The target is human phosphatidylglycerophosphatase and protein-tyrosine phosphatase 1.

Target sequence: KVPGRAHRDWYHRIDPTVLLGALPLRSLTRQLVQDENVRGVITMNEEYETRFLCNSSQEWKRLGVEQLRLSTVDMTGIPTLDNLQKGVQFALKYQSLGQCVYVHCKAGRSRSATMVAAYLIQVHKWSPEEAVRAIAKIRSYIHIRPGQLDVLKEFHKQITARATKDGTFVISKT

Starting minibinder sequence: SIIKKQLKKQFRKQGEDPDRMAESLYFLLADEFEEVDDPEEKEMKLVMFFMYFFPGIPDPEEFVEELLEEAEDDEEDEEFIRILRRR

Here is the predicted structure of the unmutated complex.
Amino acid sequence: KVPGRAHRDWYHRIDPTVLLGALPLRSLTRQLVQDENVRGVITMNEEYETRFLCNSSQEWKRLGVEQLRLSTVDMTGIPTLDNLQKGVQFALKYQSLGQCVYVHCKAGRSRSATMVAAYLIQVHKWSPEEAVRAIAKIRSYIHIRPGQLDVLKEFHKQITARATKDGTFVISKT
Amino acid sequence: SIIKKQLKKQFRKQGEDPDRMAESLYFLLADEFEEVDDPEEKEMKLVMFFMYFFPGIPDPEEFVEELLEEAEDDEEDEEFIRILRRR
């Protein structure tokens, strides 16, 4: 295979942990696992979108990869706050292990970019706009829709309000 | 390339970046065929891809058939067609 051609614009590395991209077609498996050190996959697609084109959860598991499906309807494209929290915790787990997470939807522009933005908000304490801008510098053709930005603003408010109000971020032990 | 032009058209209909995504996909699809021995299965994989990735196409099997027929005469698509039909 010709390195770099098949994946040059299909996905981009956003930081040491997280990659953002389009559907991980089966032919990308070796590159993601062996070359990019991917051990977790966040799938924003509904099940029918990936059934025939991508590795199943069990196929990923046999390759040593954990899949987290955070199904988001393609037409609306707005992840729930709960799904954003789940995805962030999943990515932070792999960050702590020194391993990588592939975050994707169909084209890697909208649903998955929203998920990655939530991760960047958590990690860097950036505003939603700062997070989206940082992603766009790397993958310039992302497209965050107004509803998606709204849920990112709500996600940011929850993080900011908790930190501001208490002075200590209570995770049951502080 | 007839196949690349069609991929660009489909990405454009979805509001995507037609040039970058279409080029990457063209070569990724060829890589998908390398893992399959049966030309009929390769073509079915292509049909399934268009069906699920570009769901606005009314009859994906007919669409792919016509696309491949047109692409057979395009020099730029020669290697793609060879890989698709190779046992």

All structures here, and the effect of every mutation, are computational predictions rather than measurements.

The first variant changes binder Phe27 to Glu, in helix 2, and computed binding holds steady. The ring rested against target Arg5, whereas the glutamate lies against target Ala6, so an aromatic group seems dispensable here. The starting design remains the current lead.

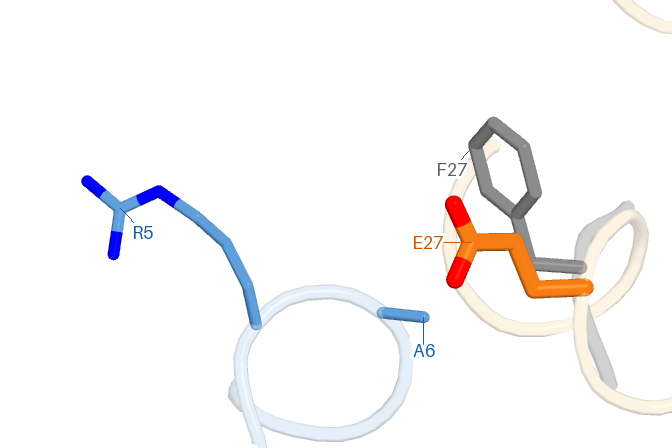
Binder Phe27 to Glu beside target Arg5 and Ala6, with the old side chain gray, the new one orange and target residues blue. Here and below, any dashes link polar atoms that lie close in one sampled model; a bond that most other predictions lack is treated as absent in the text.

Mutating binder Glu16 to Asp, in the loop before helix 2, leaves the ranking about level. Aspartate is one methylene shorter but still forms the salt bridge to target Arg109. The current lead is unchanged.

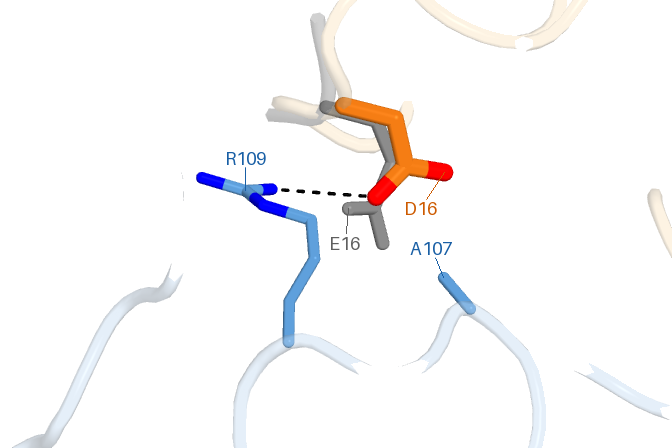
Binder Glu16 to Asp, with target Ala107 and Arg109.

Binder Arg20 to Ile, Glu32 to Arg and Met48 to Ser together send computed binding far down. Arg20 lay against target Asp9 and Tyr141, Met48 touched target Phe52, and Glu32 hydrogen-bonded to the backbone of target Arg26 and Ser27. Arginine cannot accept hydrogen bonds as a carboxylate does, which may matter, but the variant cannot be placed reliably and no mutation can be singled out. All are dropped.

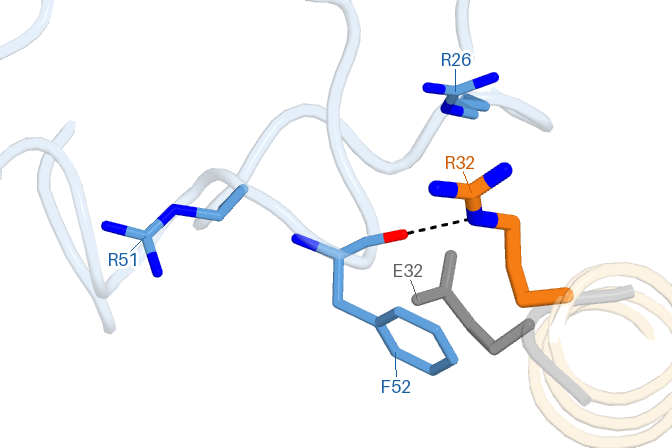
Binder Glu32 to Arg near target Arg26, Arg51 and Phe52, with the old binder overlaid on the new pose.

With binder Arg20 to Asn alone, the design ranks about the same. This helix 2 residue gives up target Tyr141 and hydrogen-bonds to target Arg8 and Asp9, perhaps an even trade. It is not kept.

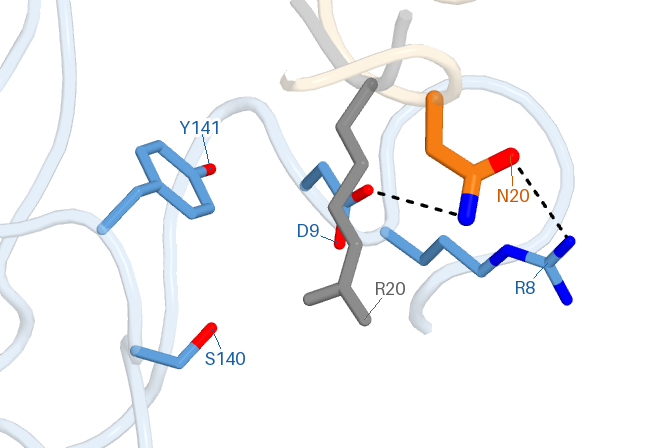
Binder Arg20 to Asn, with target Arg8, Asp9, Ser140 and Tyr141.

The next variant combines binder Leu28 to Met, Met48 to Ala and Phe49 to Ile, and ranks slightly higher. Flexible Met28 stays against target Trp10 and Leu28 while exchanging target Ala6 for Leu25, plausibly a better hydrophobic fit. In helix 3, the smaller Ala48 and Ile49 still reach target Phe52 and Leu53, respectively. The credit cannot be divided, and all three enter the current lead.

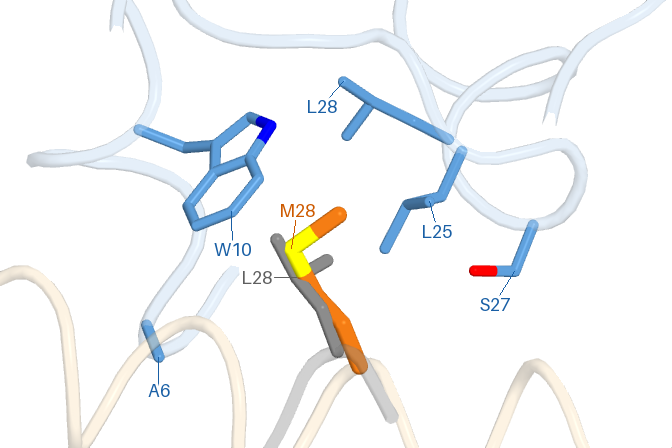
Binder Leu28 to Met among target Ala6, Trp10, Leu25, Ser27 and Leu28.

Binder Glu16 to Asp returns on this background, and computed binding goes up. The salt bridge to target Arg109 persists, while the packing against that arginine is lost. These contacts do not explain why a previously neutral mutation now helps. Asp16 is carried forward.

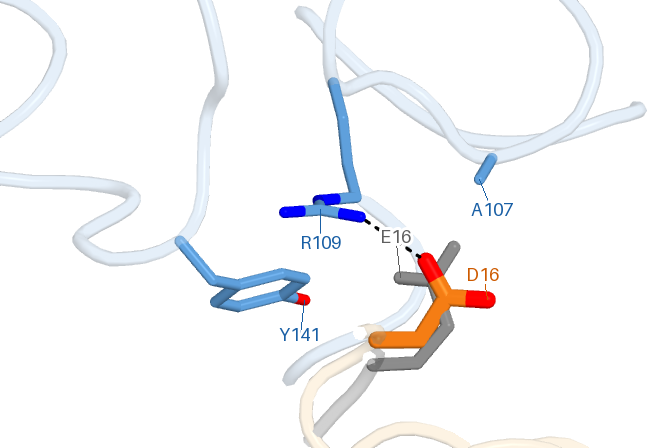
Binder Glu16 to Asp, with target Ala107, Arg109 and Tyr141.

Changing binder Phe27 to Asp makes no real difference in silico. The phenylalanine now only grazes target Ala6, and aspartate settles against the same residue. With either acid tolerated, the position looks peripheral, and Phe27 stays.

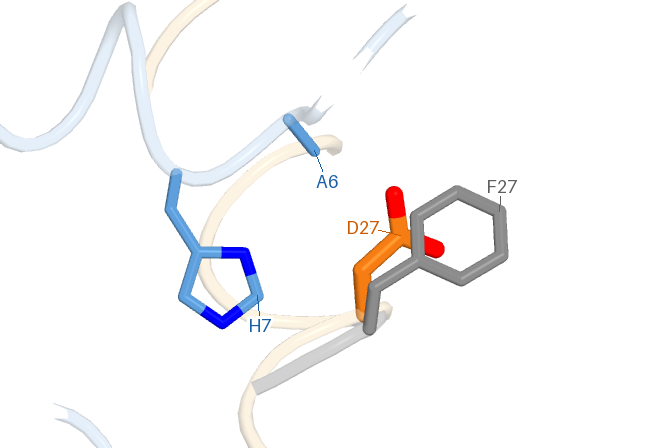
Binder Phe27 to Asp beside target Ala6 and His7.

A variant pairing binder Glu32 to Phe with Tyr52 to Gln underperforms severely in silico. In the current lead, Tyr52 of helix 3 nestles among target Leu23, Glu49, Leu53 and Lys106 and hydrogen-bonds to target Asn45 and Glu49. Glutamine lacks its broad ring, and phenylalanine cannot reproduce the hydrogen bonds of Glu32. Either loss could be responsible, but the modelled complex is too uncertain to tell. Neither mutation is kept.

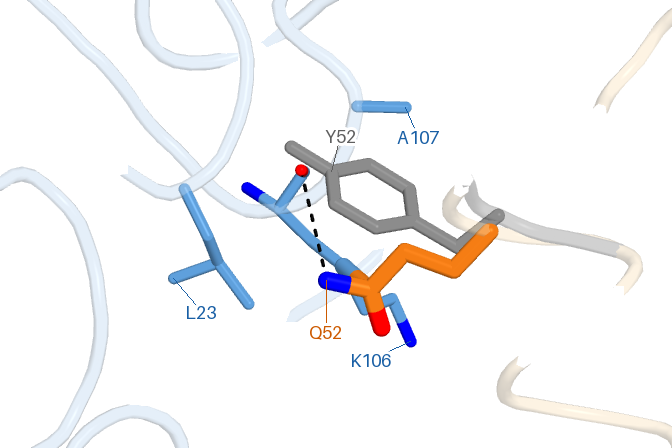
Binder Tyr52 to Gln near target Leu23, Lys106 and Ala107, with the old binder overlaid on the new pose.

Binder Leu25 to Val, in helix 2, ranks far lower. Valine still touches target Trp10, but binder Met21 loses that ring, and binder Tyr52 loses its hydrogen bond to target Glu49. A shorter, beta-branched residue, less comfortable in a helix, may unsettle the packing around the tryptophan. The current lead keeps its leucine.

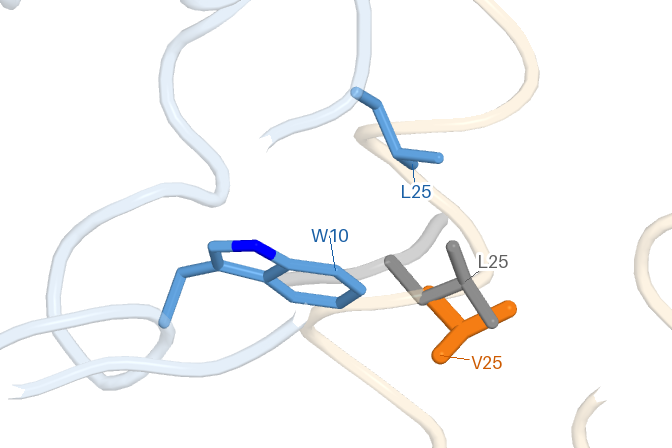
Binder Leu25 to Val, with target Trp10 and Leu25.

Computed binding goes up slightly with binder Arg20 to Gly. Arginine leaned on target Asp9, which glycine hardly reaches, and elsewhere binder Ala48 regains contact with target Phe52. The long side chain appears unnecessary, though the contacts offer no clear reason for the gain. Gly20 joins the current lead.

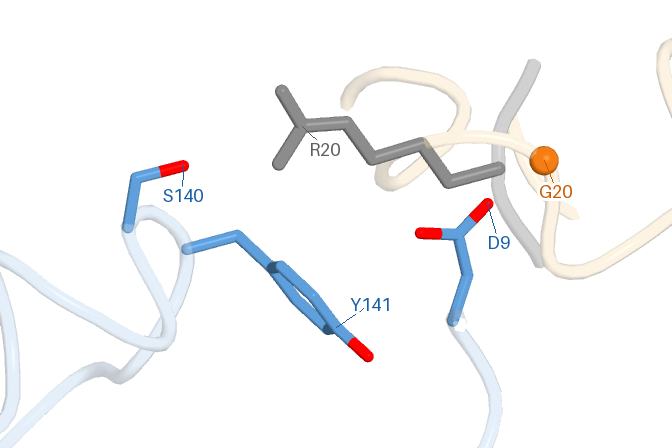
Binder Arg20 to Gly, with target Asp9, Ser140 and Tyr141.

Mutating binder Tyr52 to Arg leaves computed binding essentially unchanged. Arginine gives up the tyrosine's side-chain hydrogen bonds but finds the backbone of target Tyr48 and Glu49, and still lies along target Glu49 and Leu53. Its length and polar tip may compensate for the ring. Tyr52 is retained.

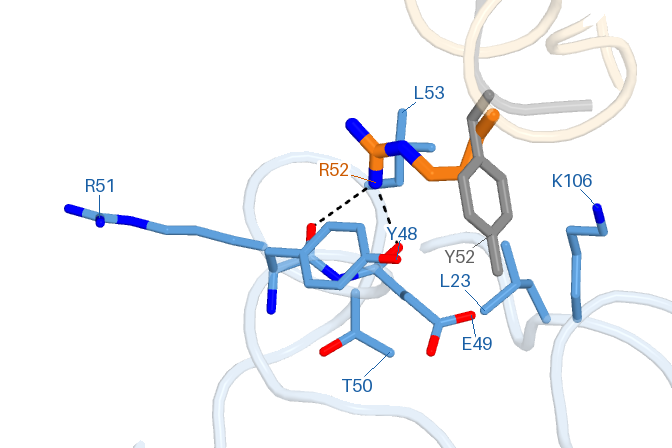
Binder Tyr52 to Arg, with target residues including Tyr48, Glu49, Leu53 and Lys106.

Binder Ala30 to Leu ranks level with the current lead. Neither side chain makes lasting contact with the target from this helix 2 position, so the added bulk presumably has nothing to engage. The mutation is set aside.

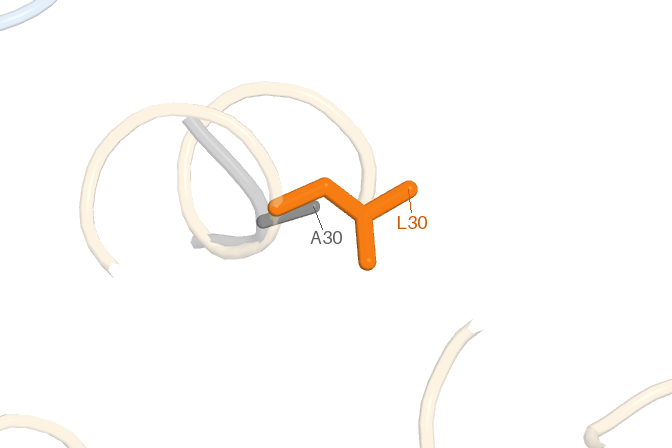
Binder Ala30 to Leu, with no target residue near enough to draw.

A variant carrying binder Pro18 to Met and Ile49 to Leu outperforms the current lead in silico and replaces it. In the loop, proline touched target Tyr141, whereas methionine spans both Tyr141 and Arg109. Binder residue 49 shifts from target Leu53 to Leu25. Binder Met21 also gains target Ala107, and binder Ser24 adds a hydrogen bond to the backbone of target Asp9. Either mutation, or both, could account for the gain.

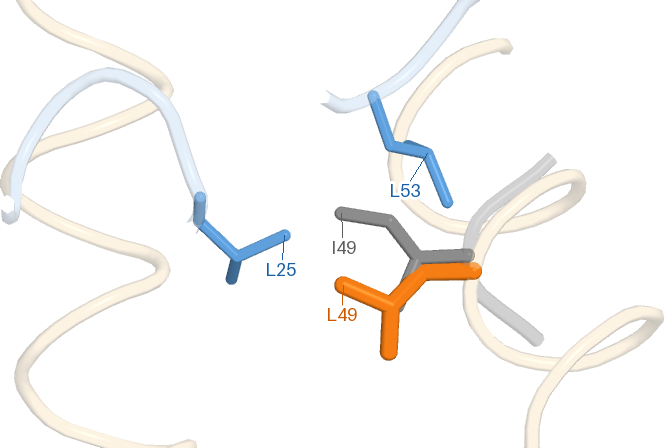
Binder Ile49 to Leu, with target Leu25 and Leu53.

With binder Met18 to Ala, computed binding goes down. The methyl group loses target Arg109 and only brushes Tyr141, and binder Leu49 slips off target Leu25. This suggests that methionine's reach across the arginine and the aromatic ring is useful, and Met18 stays.

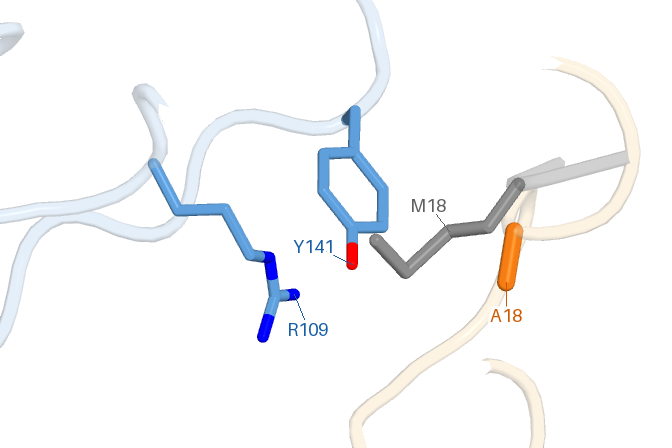
Binder Met18 to Ala, with target Arg109 and Tyr141.

Combining binder Ser24 to His, Leu25 to Ile and Glu32 to Phe ranks far lower, with no dependable binding geometry. Ser24 hydrogen-bonded to the backbone of target Ala6 and Asp9, where histidine may be too bulky. Isoleucine puts beta-branching beside target Trp10, and the Glu32 hydrogen bonds are again removed. Any of these could contribute, and all are discarded.

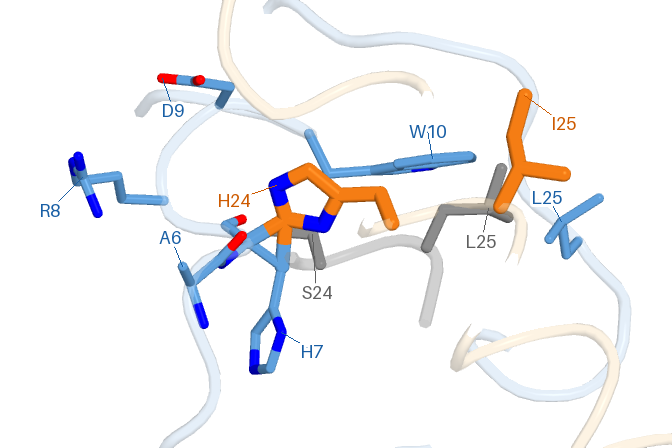
Binder Ser24 to His and Leu25 to Ile, with target Ala6 through Trp10 and Leu25.

Binder Ser24 to Asp, Met28 to Trp and Tyr52 to Arg together underperform in silico. Asp24 bonds to the target backbone at Asp9 and Trp10 instead of Ala6 and Asp9. Trp28 keeps target Trp10, but both it and binder Leu49 lose target Leu25, while Arg52 again reaches the backbone of target Tyr48. Since Arg52 alone was neutral earlier, the other mutations are likelier causes, though neither is isolated. The current lead stands.

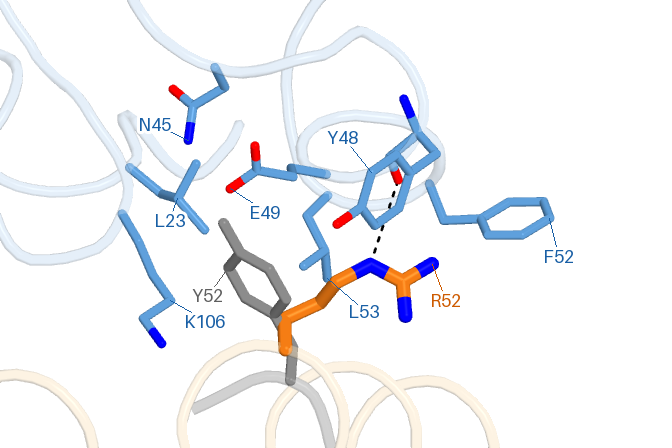
Binder Tyr52 to Arg, with target residues including Asn45, Tyr48, Glu49 and Leu53.

The best design overall ranks far higher than the start and carries Glu16 to Asp, Pro18 to Met, Arg20 to Gly, Leu28 to Met, Met48 to Ala and Phe49 to Leu. Its interface is predicted with confidence.

Final sequence: SIIKKQLKKQFRKQGDDMDGMAESLYFMLADEFEEVDDPEEKEMKLVALFMYFFPGIPDPEEFVEELLEEAEDDEEDEEFIRILRRR

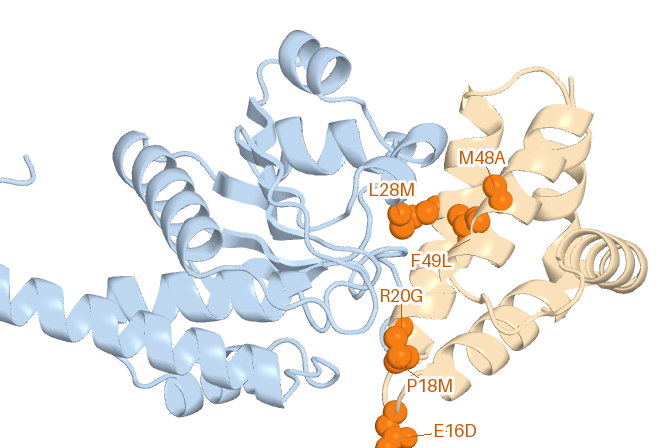
The final complex, with the target pale blue, the binder pale orange and side chains that differ from the start as orange spheres.

The predictions favor a binder that surrounds target Trp10 with hydrophobic side chains, here Met21, Leu25, Met28 and Phe53, while Met28 and Leu49 cover target Leu25. They also favor a long side chain at binder position 18, spanning target Arg109 and Tyr141. Nearby, binder Asp16 helps in one background, although its salt bridge is not among the final contacts.

The favored polar contacts come from a small Ser24 and an acidic Glu32 on the binder, both bonding to target backbone, though neither is mutated alone. Binder position 52 accepts a large hydrogen-bonding residue, Tyr or Arg, near target Glu49, and binder positions 20, 27 and 30 appear tolerant. The predictions argue against valine at binder position 25 and alanine at 18. Less directly, they warn against replacing Glu32 or enlarging Ser24 and Met28.